Biochemist: The target is adenosylcobinamide kinase from Actinomycetota, with this sequence: MSKVLVLGGSRSGKSAHAEQLLDSELEVTYLATSRRDDADAEWTDRIAAHRSRRPVSWATVESTAPSELVRGGAVLVDSITTWVAALMDETGVWDAVDPGGAHAAERSGDVRAALDRLAGRCDALVDNWVMTPAHVVAVSDEVGLGVVPETRAGRLFRDTLGSVNQRLAATADQVWFVVAGLPQRLR

The starting minibinder is: MSHDSPAWQALREEAAELLEEYPDADPEKRELIREIRDGKVDPKRGFTAEAFLIQVKDEFEEEERRRR

Predicted starting complex, target first:
């Protein structure tokens, strides 16, 4: 049972390294962590199509359900970054923390409720990561080195992703950091 | 939902800046960025759009360094 987190401060090399860690596996599920929505399915699909190349024999699943982490065989998650973004979109925190034009100053309950939903979705992701008996390799972006976003939504995204990355790393069997195509093992 | 929230305005400005800064970058990725700039993306996909801009900015910066 092995859980591997692959982080990168720049994008090149982390997905390739994650794929290499799975070269010996007979059955790999590539988990593309986005949800289809009929209204913007084409745009979402085009985003997904520009991800890393993978062996044709790997099964592809498009889902944000954390139960996908407990599949048989091996799972490549590409990526935790897009997974967290999708969960944040699904819980409505964008409008809750950064309402457009509408003055929702007295909507602290709405913000708390949205943040509670987000926390629950992130907890479920982490719980399934901790519990899975499968071999999982997950790719994520390191966000601690960037410019501080000026909007509340942007700050929340970086804080949420950073927190999830930390929680996944705490229980991972291996943690890698890839910089300039050079993987370094941190645990 | 609208593209007029402060966070959406910031994303659209970031998209515009990327298009100006990297005119020779991958045309398919530039088209996706253009759709963000132009308000053609579902406004419920703000965090997904933000994640995409972060990733593509890193890709464009790497591509430019390789060309120098």

Structural biologist: All structures and outcomes here are computed, not measured in experiments.

Biochemist: What does the first trial, Ala7Gly, do?

Structural biologist: It is computed to be favorable and becomes the best design so far. In the binder's first helix, Ala7 packs against the target's Trp94, Asp98 and Thr151. Glycine keeps only the backbone hydrogen bond to Asp98, and the binder's Glu28 also loses touch with the target's His50. These losses don't explain the gain.

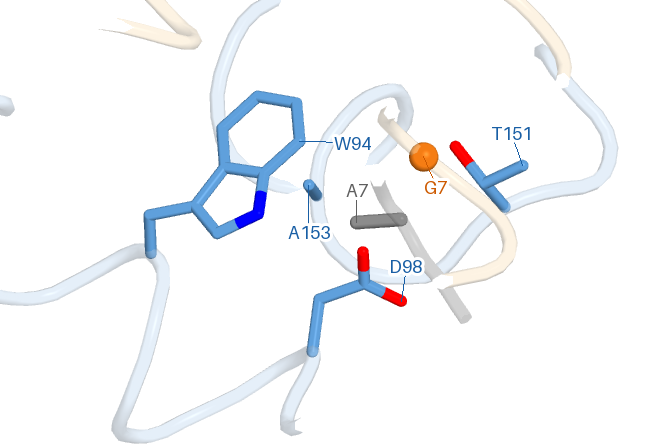
Ala7Gly near the target's Trp94, Asp98 and Thr151, with the old side chain gray, the new one orange and target residues blue. In every panel, a dashed line is a polar contact in that particular model; the text counts only contacts that most of the models share.

Biochemist: With Gly7 in place, what about Phe47Ile?

Structural biologist: That is expected to be a weaker binder, so Phe47 stays. Early in the third helix, its ring lies against the target's Ala85, Met88, Asp89, Val93, Trp94, Ala153 and Phe157. Isoleucine keeps most of these and the backbone hydrogen bond to Asp89, but misses Val93. A smaller, branched side chain probably fills this largely hydrophobic pocket less well.

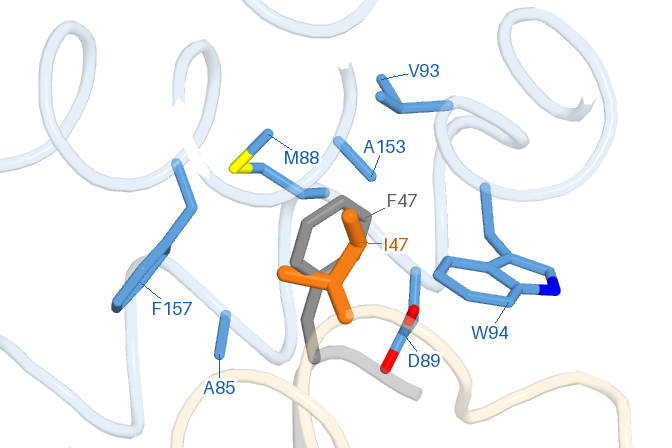
Phe47Ile among the target's Met88, Val93, Trp94 and Phe157.

Biochemist: And Ile54Asn, further along that helix?

Structural biologist: The calculation strongly disfavors it, and it is dropped. Ile54 rests on the target's Phe157, while the variant has no reliable predicted placement. A polar amide is presumably a poor substitute for hydrocarbon beside that ring.

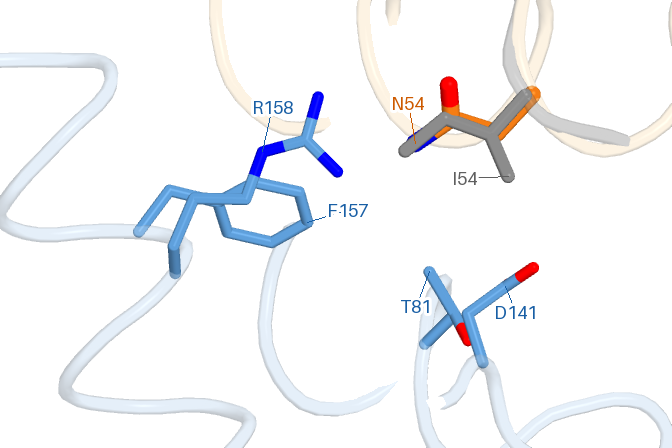
Ile54Asn laid onto the earlier pose, near the target's Thr81, Asp141 and Phe157.

Biochemist: How does Ala51Asp fare?

Structural biologist: It is far inferior by the score, so alanine stays. Its methyl group, also on the third helix, sits against the target's Thr81 and Thr82. With aspartate, the complex cannot be modelled confidently, perhaps because this spot has little room for a larger group or little water for a charge.

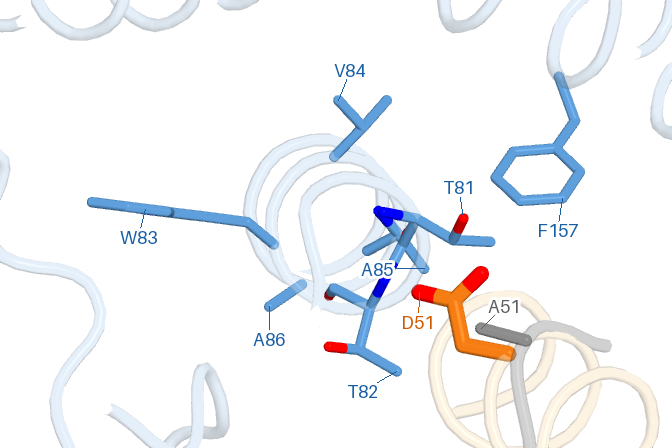
Ala51Asp laid onto the earlier pose, beside the target's Thr81, Thr82 and Ala85.

Biochemist: What happens with Asp42Glu + Asp58Glu + Glu59Ile?

Structural biologist: The set is expected to hurt greatly and is discarded. The binder's loop residue Asp42 only grazes the target's Asp40. On the third helix, Asp58 forms a salt bridge with the target's Lys14 and a hydrogen bond to the backbone of Arg11, while Glu59 hydrogen-bonds to the target's His50. Isoleucine cannot make that last bond, and a longer acid may misplace the bridge, but the variant's pose is uncertain and no single edit can be blamed.

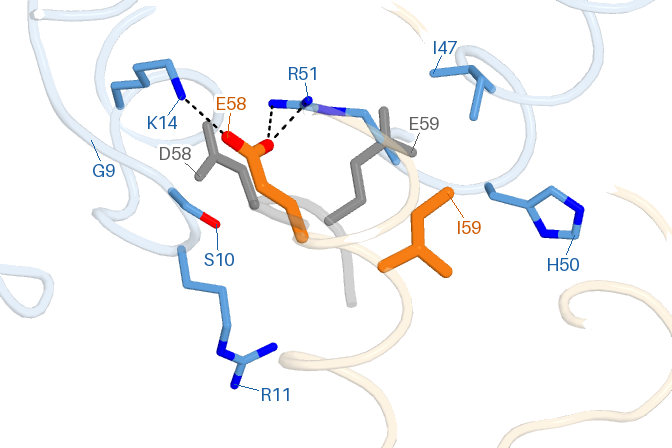
Asp58Glu + Glu59Ile near the target's Arg11, Lys14 and His50.

Biochemist: Then Met1Phe + Phe47Asp?

Structural biologist: This pair is computed to be very unfavorable and is not kept. The binder's terminal Met1 touches the target's Asp95, and Phe47 occupies the pocket. No dependable pose emerges. I suspect the carboxylate placed among hydrophobic groups and next to the target's Asp89, though the edits are not separated.

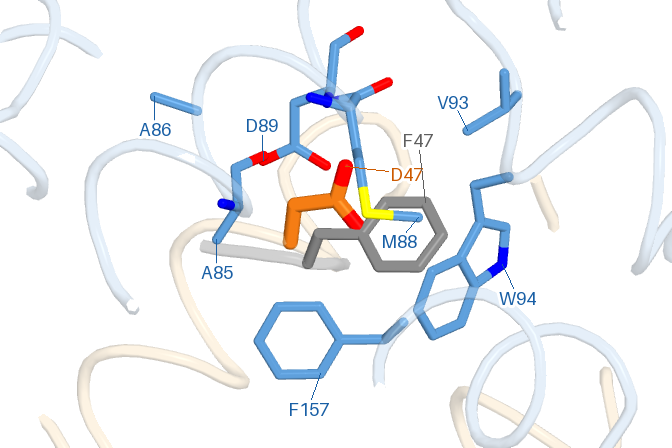
Phe47Asp laid onto the earlier pose, among the target's Met88, Asp89, Trp94 and Phe157.

Biochemist: What is the result of Arg45Pro + Arg66Lys?

Structural biologist: It is expected to be a much weaker binder, so both arginines stay. Arg45, in the loop before the third helix, forms a salt bridge with the target's Asp38. Arg66, near the binder's end, is close to the target's like-charged Arg53, and lysine keeps that charge. The variant cannot be placed with confidence. Proline removes the bridge and restricts the backbone, which could disturb the loop.

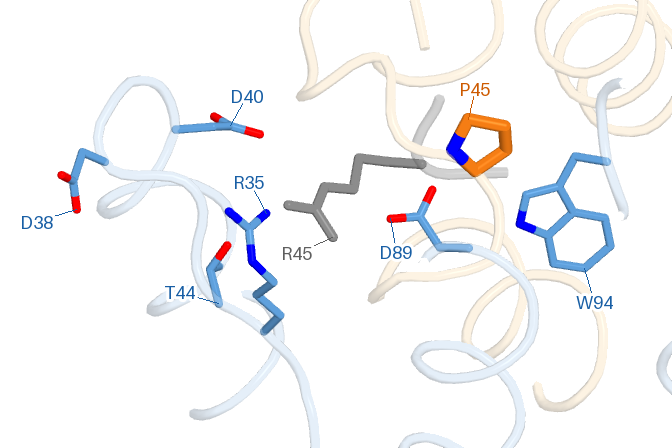
Arg45Pro near the target's Asp38, Asp40 and Thr44.

Biochemist: And Arg45Tyr + Gly46Val + Phe47Val?

Structural biologist: These are heavily disfavored by the calculation and left behind, with no trustworthy pose. Tyrosine gives up the charge that pairs with the target's Asp38. Gly46 just brushes the target's Asp89 and Trp94, where valine might crowd, and Val47 offers the pocket much less surface than a ring. Any of these could contribute.

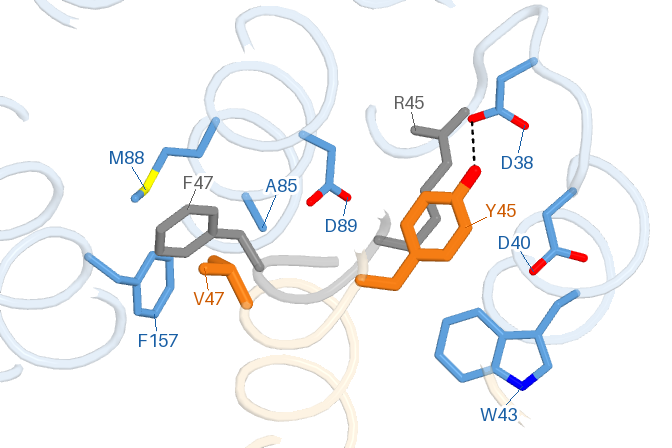
Phe47Val + Arg45Tyr near the target's Asp38, Met88, Asp89 and Phe157.

Biochemist: What about Trp8Tyr + Leu11Asp + Lys29Pro?

Structural biologist: By the score it is far inferior, and nothing carries forward. Trp8 and Leu11 on the first helix both lean on the target's Trp94, and Lys29 on the second lies against the target's His50. The new arrangement is unresolved. A charge beside the tryptophan and a proline within a helix are both plausible causes.

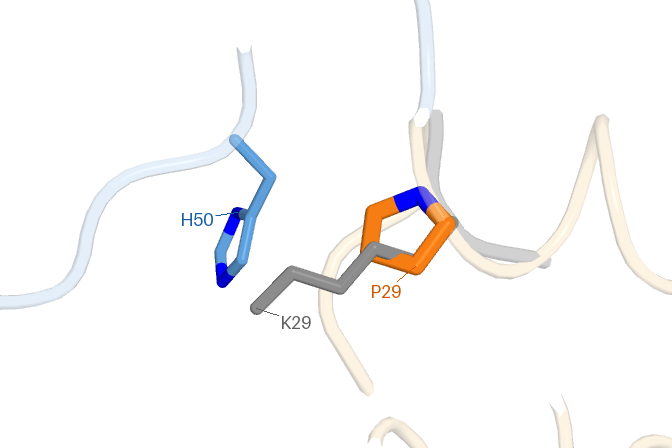
Lys29Pro laid onto the earlier pose, beside the target's His50.

Biochemist: How does Lys29Thr + Ile54Leu + Lys57Arg compare?

Structural biologist: It is computed to be about neutral, so the best design so far is unchanged. Thr29 keeps the packing on the target's His50 and adds a hydrogen bond. Leu54 contacts the target's Asp141 in place of Phe157, and the third helix's residue 57 only skims the target's Ser10 either way. The changes may each be minor or may cancel.

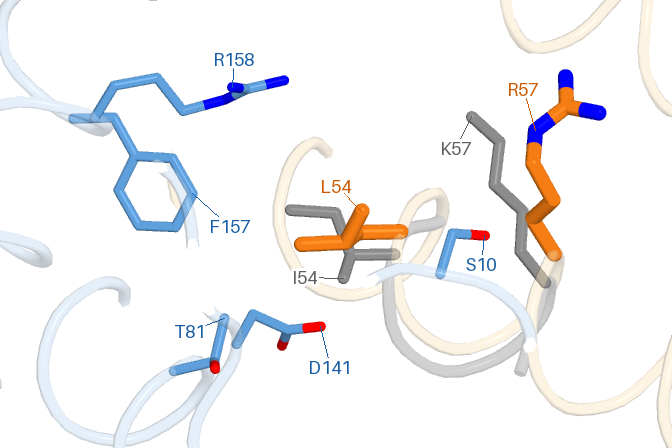
Ile54Leu + Lys57Arg near the target's Ser10, Asp141 and Phe157.

Biochemist: And Met1Ser + Ile36Val + Arg45Phe?

Structural biologist: This is expected to be a stronger binder, and all three edits join Gly7 in the best design so far. Ser1 hydrogen-bonds to the target's Asp95, where methionine only packed. Val36, on the second helix, keeps isoleucine's contact with the target's Trp43. Phe45 trades the salt bridge to Asp38 for packing on the target's Asp40, Ala41 and Thr44, so that bridge appears dispensable. The binder's Glu35, Ala49 and Phe52 also now reach Trp43. A closer fit around that ring may be the benefit, but the credit belongs to the set.

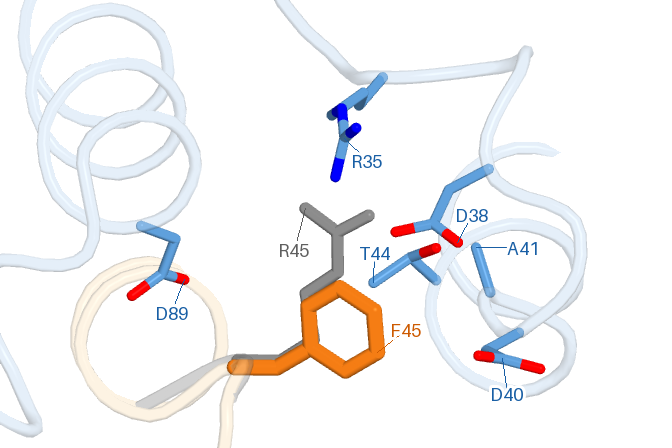
Arg45Phe near the target's Asp38, Asp40, Ala41 and Thr44.

Biochemist: From that design, what does Phe47Met + Asp58Phe do?

Structural biologist: It is expected to hurt and is set aside. Methionine stays in the pocket but misses the target's Ala85 and Val93. Phe58 makes no lasting contact, whereas aspartate touches the target's Ser10 and pairs with Lys14. Either loss could outweigh removing a negative charge from beside the target's Asp141.

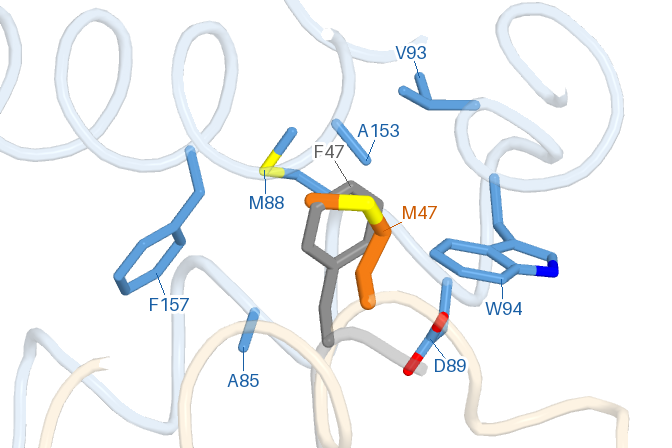
Phe47Met among the target's Ala85, Met88, Val93 and Phe157.

Biochemist: What about Glu28Ala + Val41Ile + Ala51Lys?

Structural biologist: The combination is computed to be highly unfavorable and is not adopted. Glu28, on the second helix, again hydrogen-bonds to the target's His50 in the best design so far. The loop's Val41 touches the target's Trp43, and Ala51 meets its Thr82. The variant has no convincing pose. A larger, charged residue at 51 echoes the aspartate trial, though lysine is not tested alone.

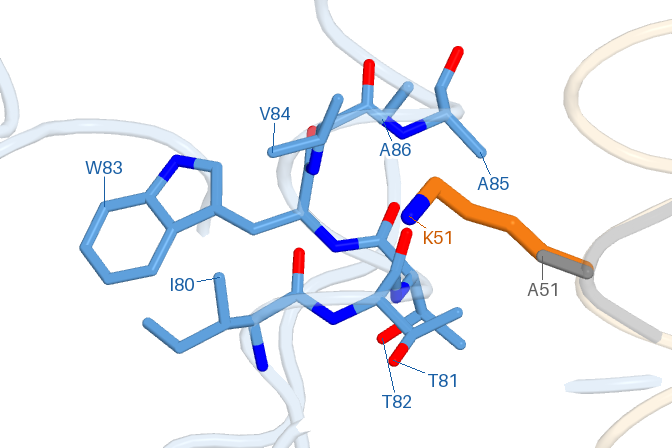
Ala51Lys laid onto the earlier pose, near the target's Thr81, Thr82 and Ala85.

Biochemist: And Ser5Glu + Glu35Lys?

Structural biologist: They are expected to give a far weaker binder, so neither stays. Ser5, just before the first helix, hydrogen-bonds to the target's Asp98. Glu35, on the second, packs on the target's Trp43 and forms a salt bridge with its Arg46. Each edit would bring like charges together, which may be why no reliable complex is predicted.

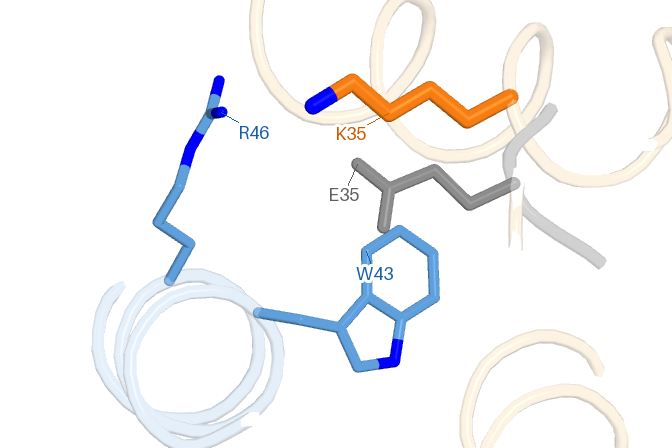
Glu35Lys beside the target's Trp43 and Arg46.

Biochemist: What comes of Glu14Met + Glu50Leu?

Structural biologist: The calculation favors the pair, and both are kept. On the first helix, Glu14 has no persistent contact, while methionine lightly touches the target's Val147 and Pro149. On the third, Leu50 retains glutamate's contact with the target's Phe157 and adds Pro149. The binder's Ala10 now meets Pro149 too, and its Ile54 meets Val147. Replacing acids with nonpolar side chains likely suits this hydrophobic patch, though their shares are unknown.

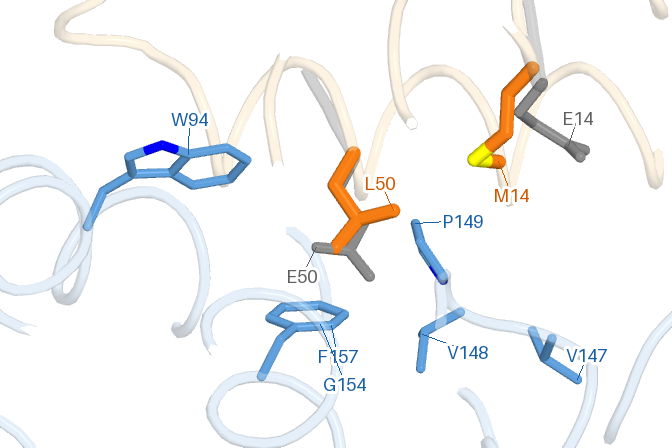
Glu50Leu + Glu14Met near the target's Val147, Pro149 and Phe157.

Biochemist: Which design is best overall?

Structural biologist: The one carrying Met1Ser + Ala7Gly + Glu14Met + Ile36Val + Arg45Phe + Glu50Leu. It is far superior to the start by the score, with a confidently predicted interface.

Its sequence is: SSHDSPGWQALREMAAELLEEYPDADPEKRELIREVRDGKVDPKFGFTALAFLIQVKDEFEEEERRRR

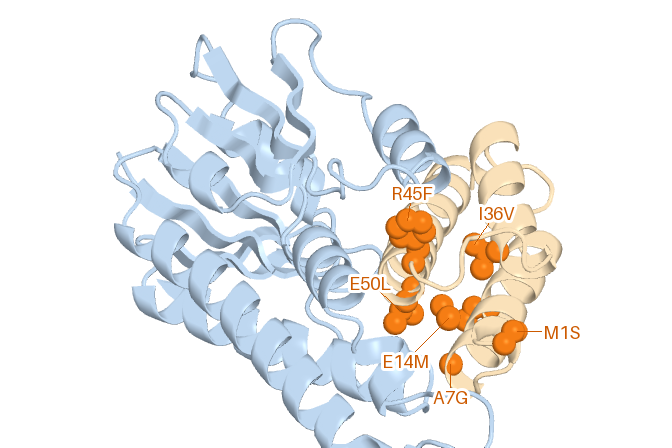
The final complex, with the target pale blue, the binder pale orange and side chains that differ from the start as orange spheres.

Biochemist: So what does this target want from a binder?

Structural biologist: The predictions favor phenylalanine at binder position 47, in the pocket around the target's Met88, Val93, Trp94 and Phe157, with the binder's Gly46, Phe47 and Thr48 hydrogen-bonding to the target's Asp89. They favor small Ala51 against the target's Thr82, and nonpolar residues at 14, 50 and 54 toward its Val147, Pro149 and Phe157. The binder's Trp8 and Leu11 cover the target's Trp94, its Val36, Val41, Ala49 and Phe52 surround Trp43, and its Phe45 lies on Ala41 and Thr44.

Among polar contacts, the favored design pairs its Glu35 and Asp58 with the target's Arg46 and Lys14, and its Ser5 and Gly7 with the target's Asp98. The clearest things to avoid are isoleucine at 47, aspartate at 51 and asparagine at 54. Less certainly, since they come only in combinations, the predictions also argue against other replacements at 47, proline at 29 or 45, and like charges facing the target's Arg46 or Asp98.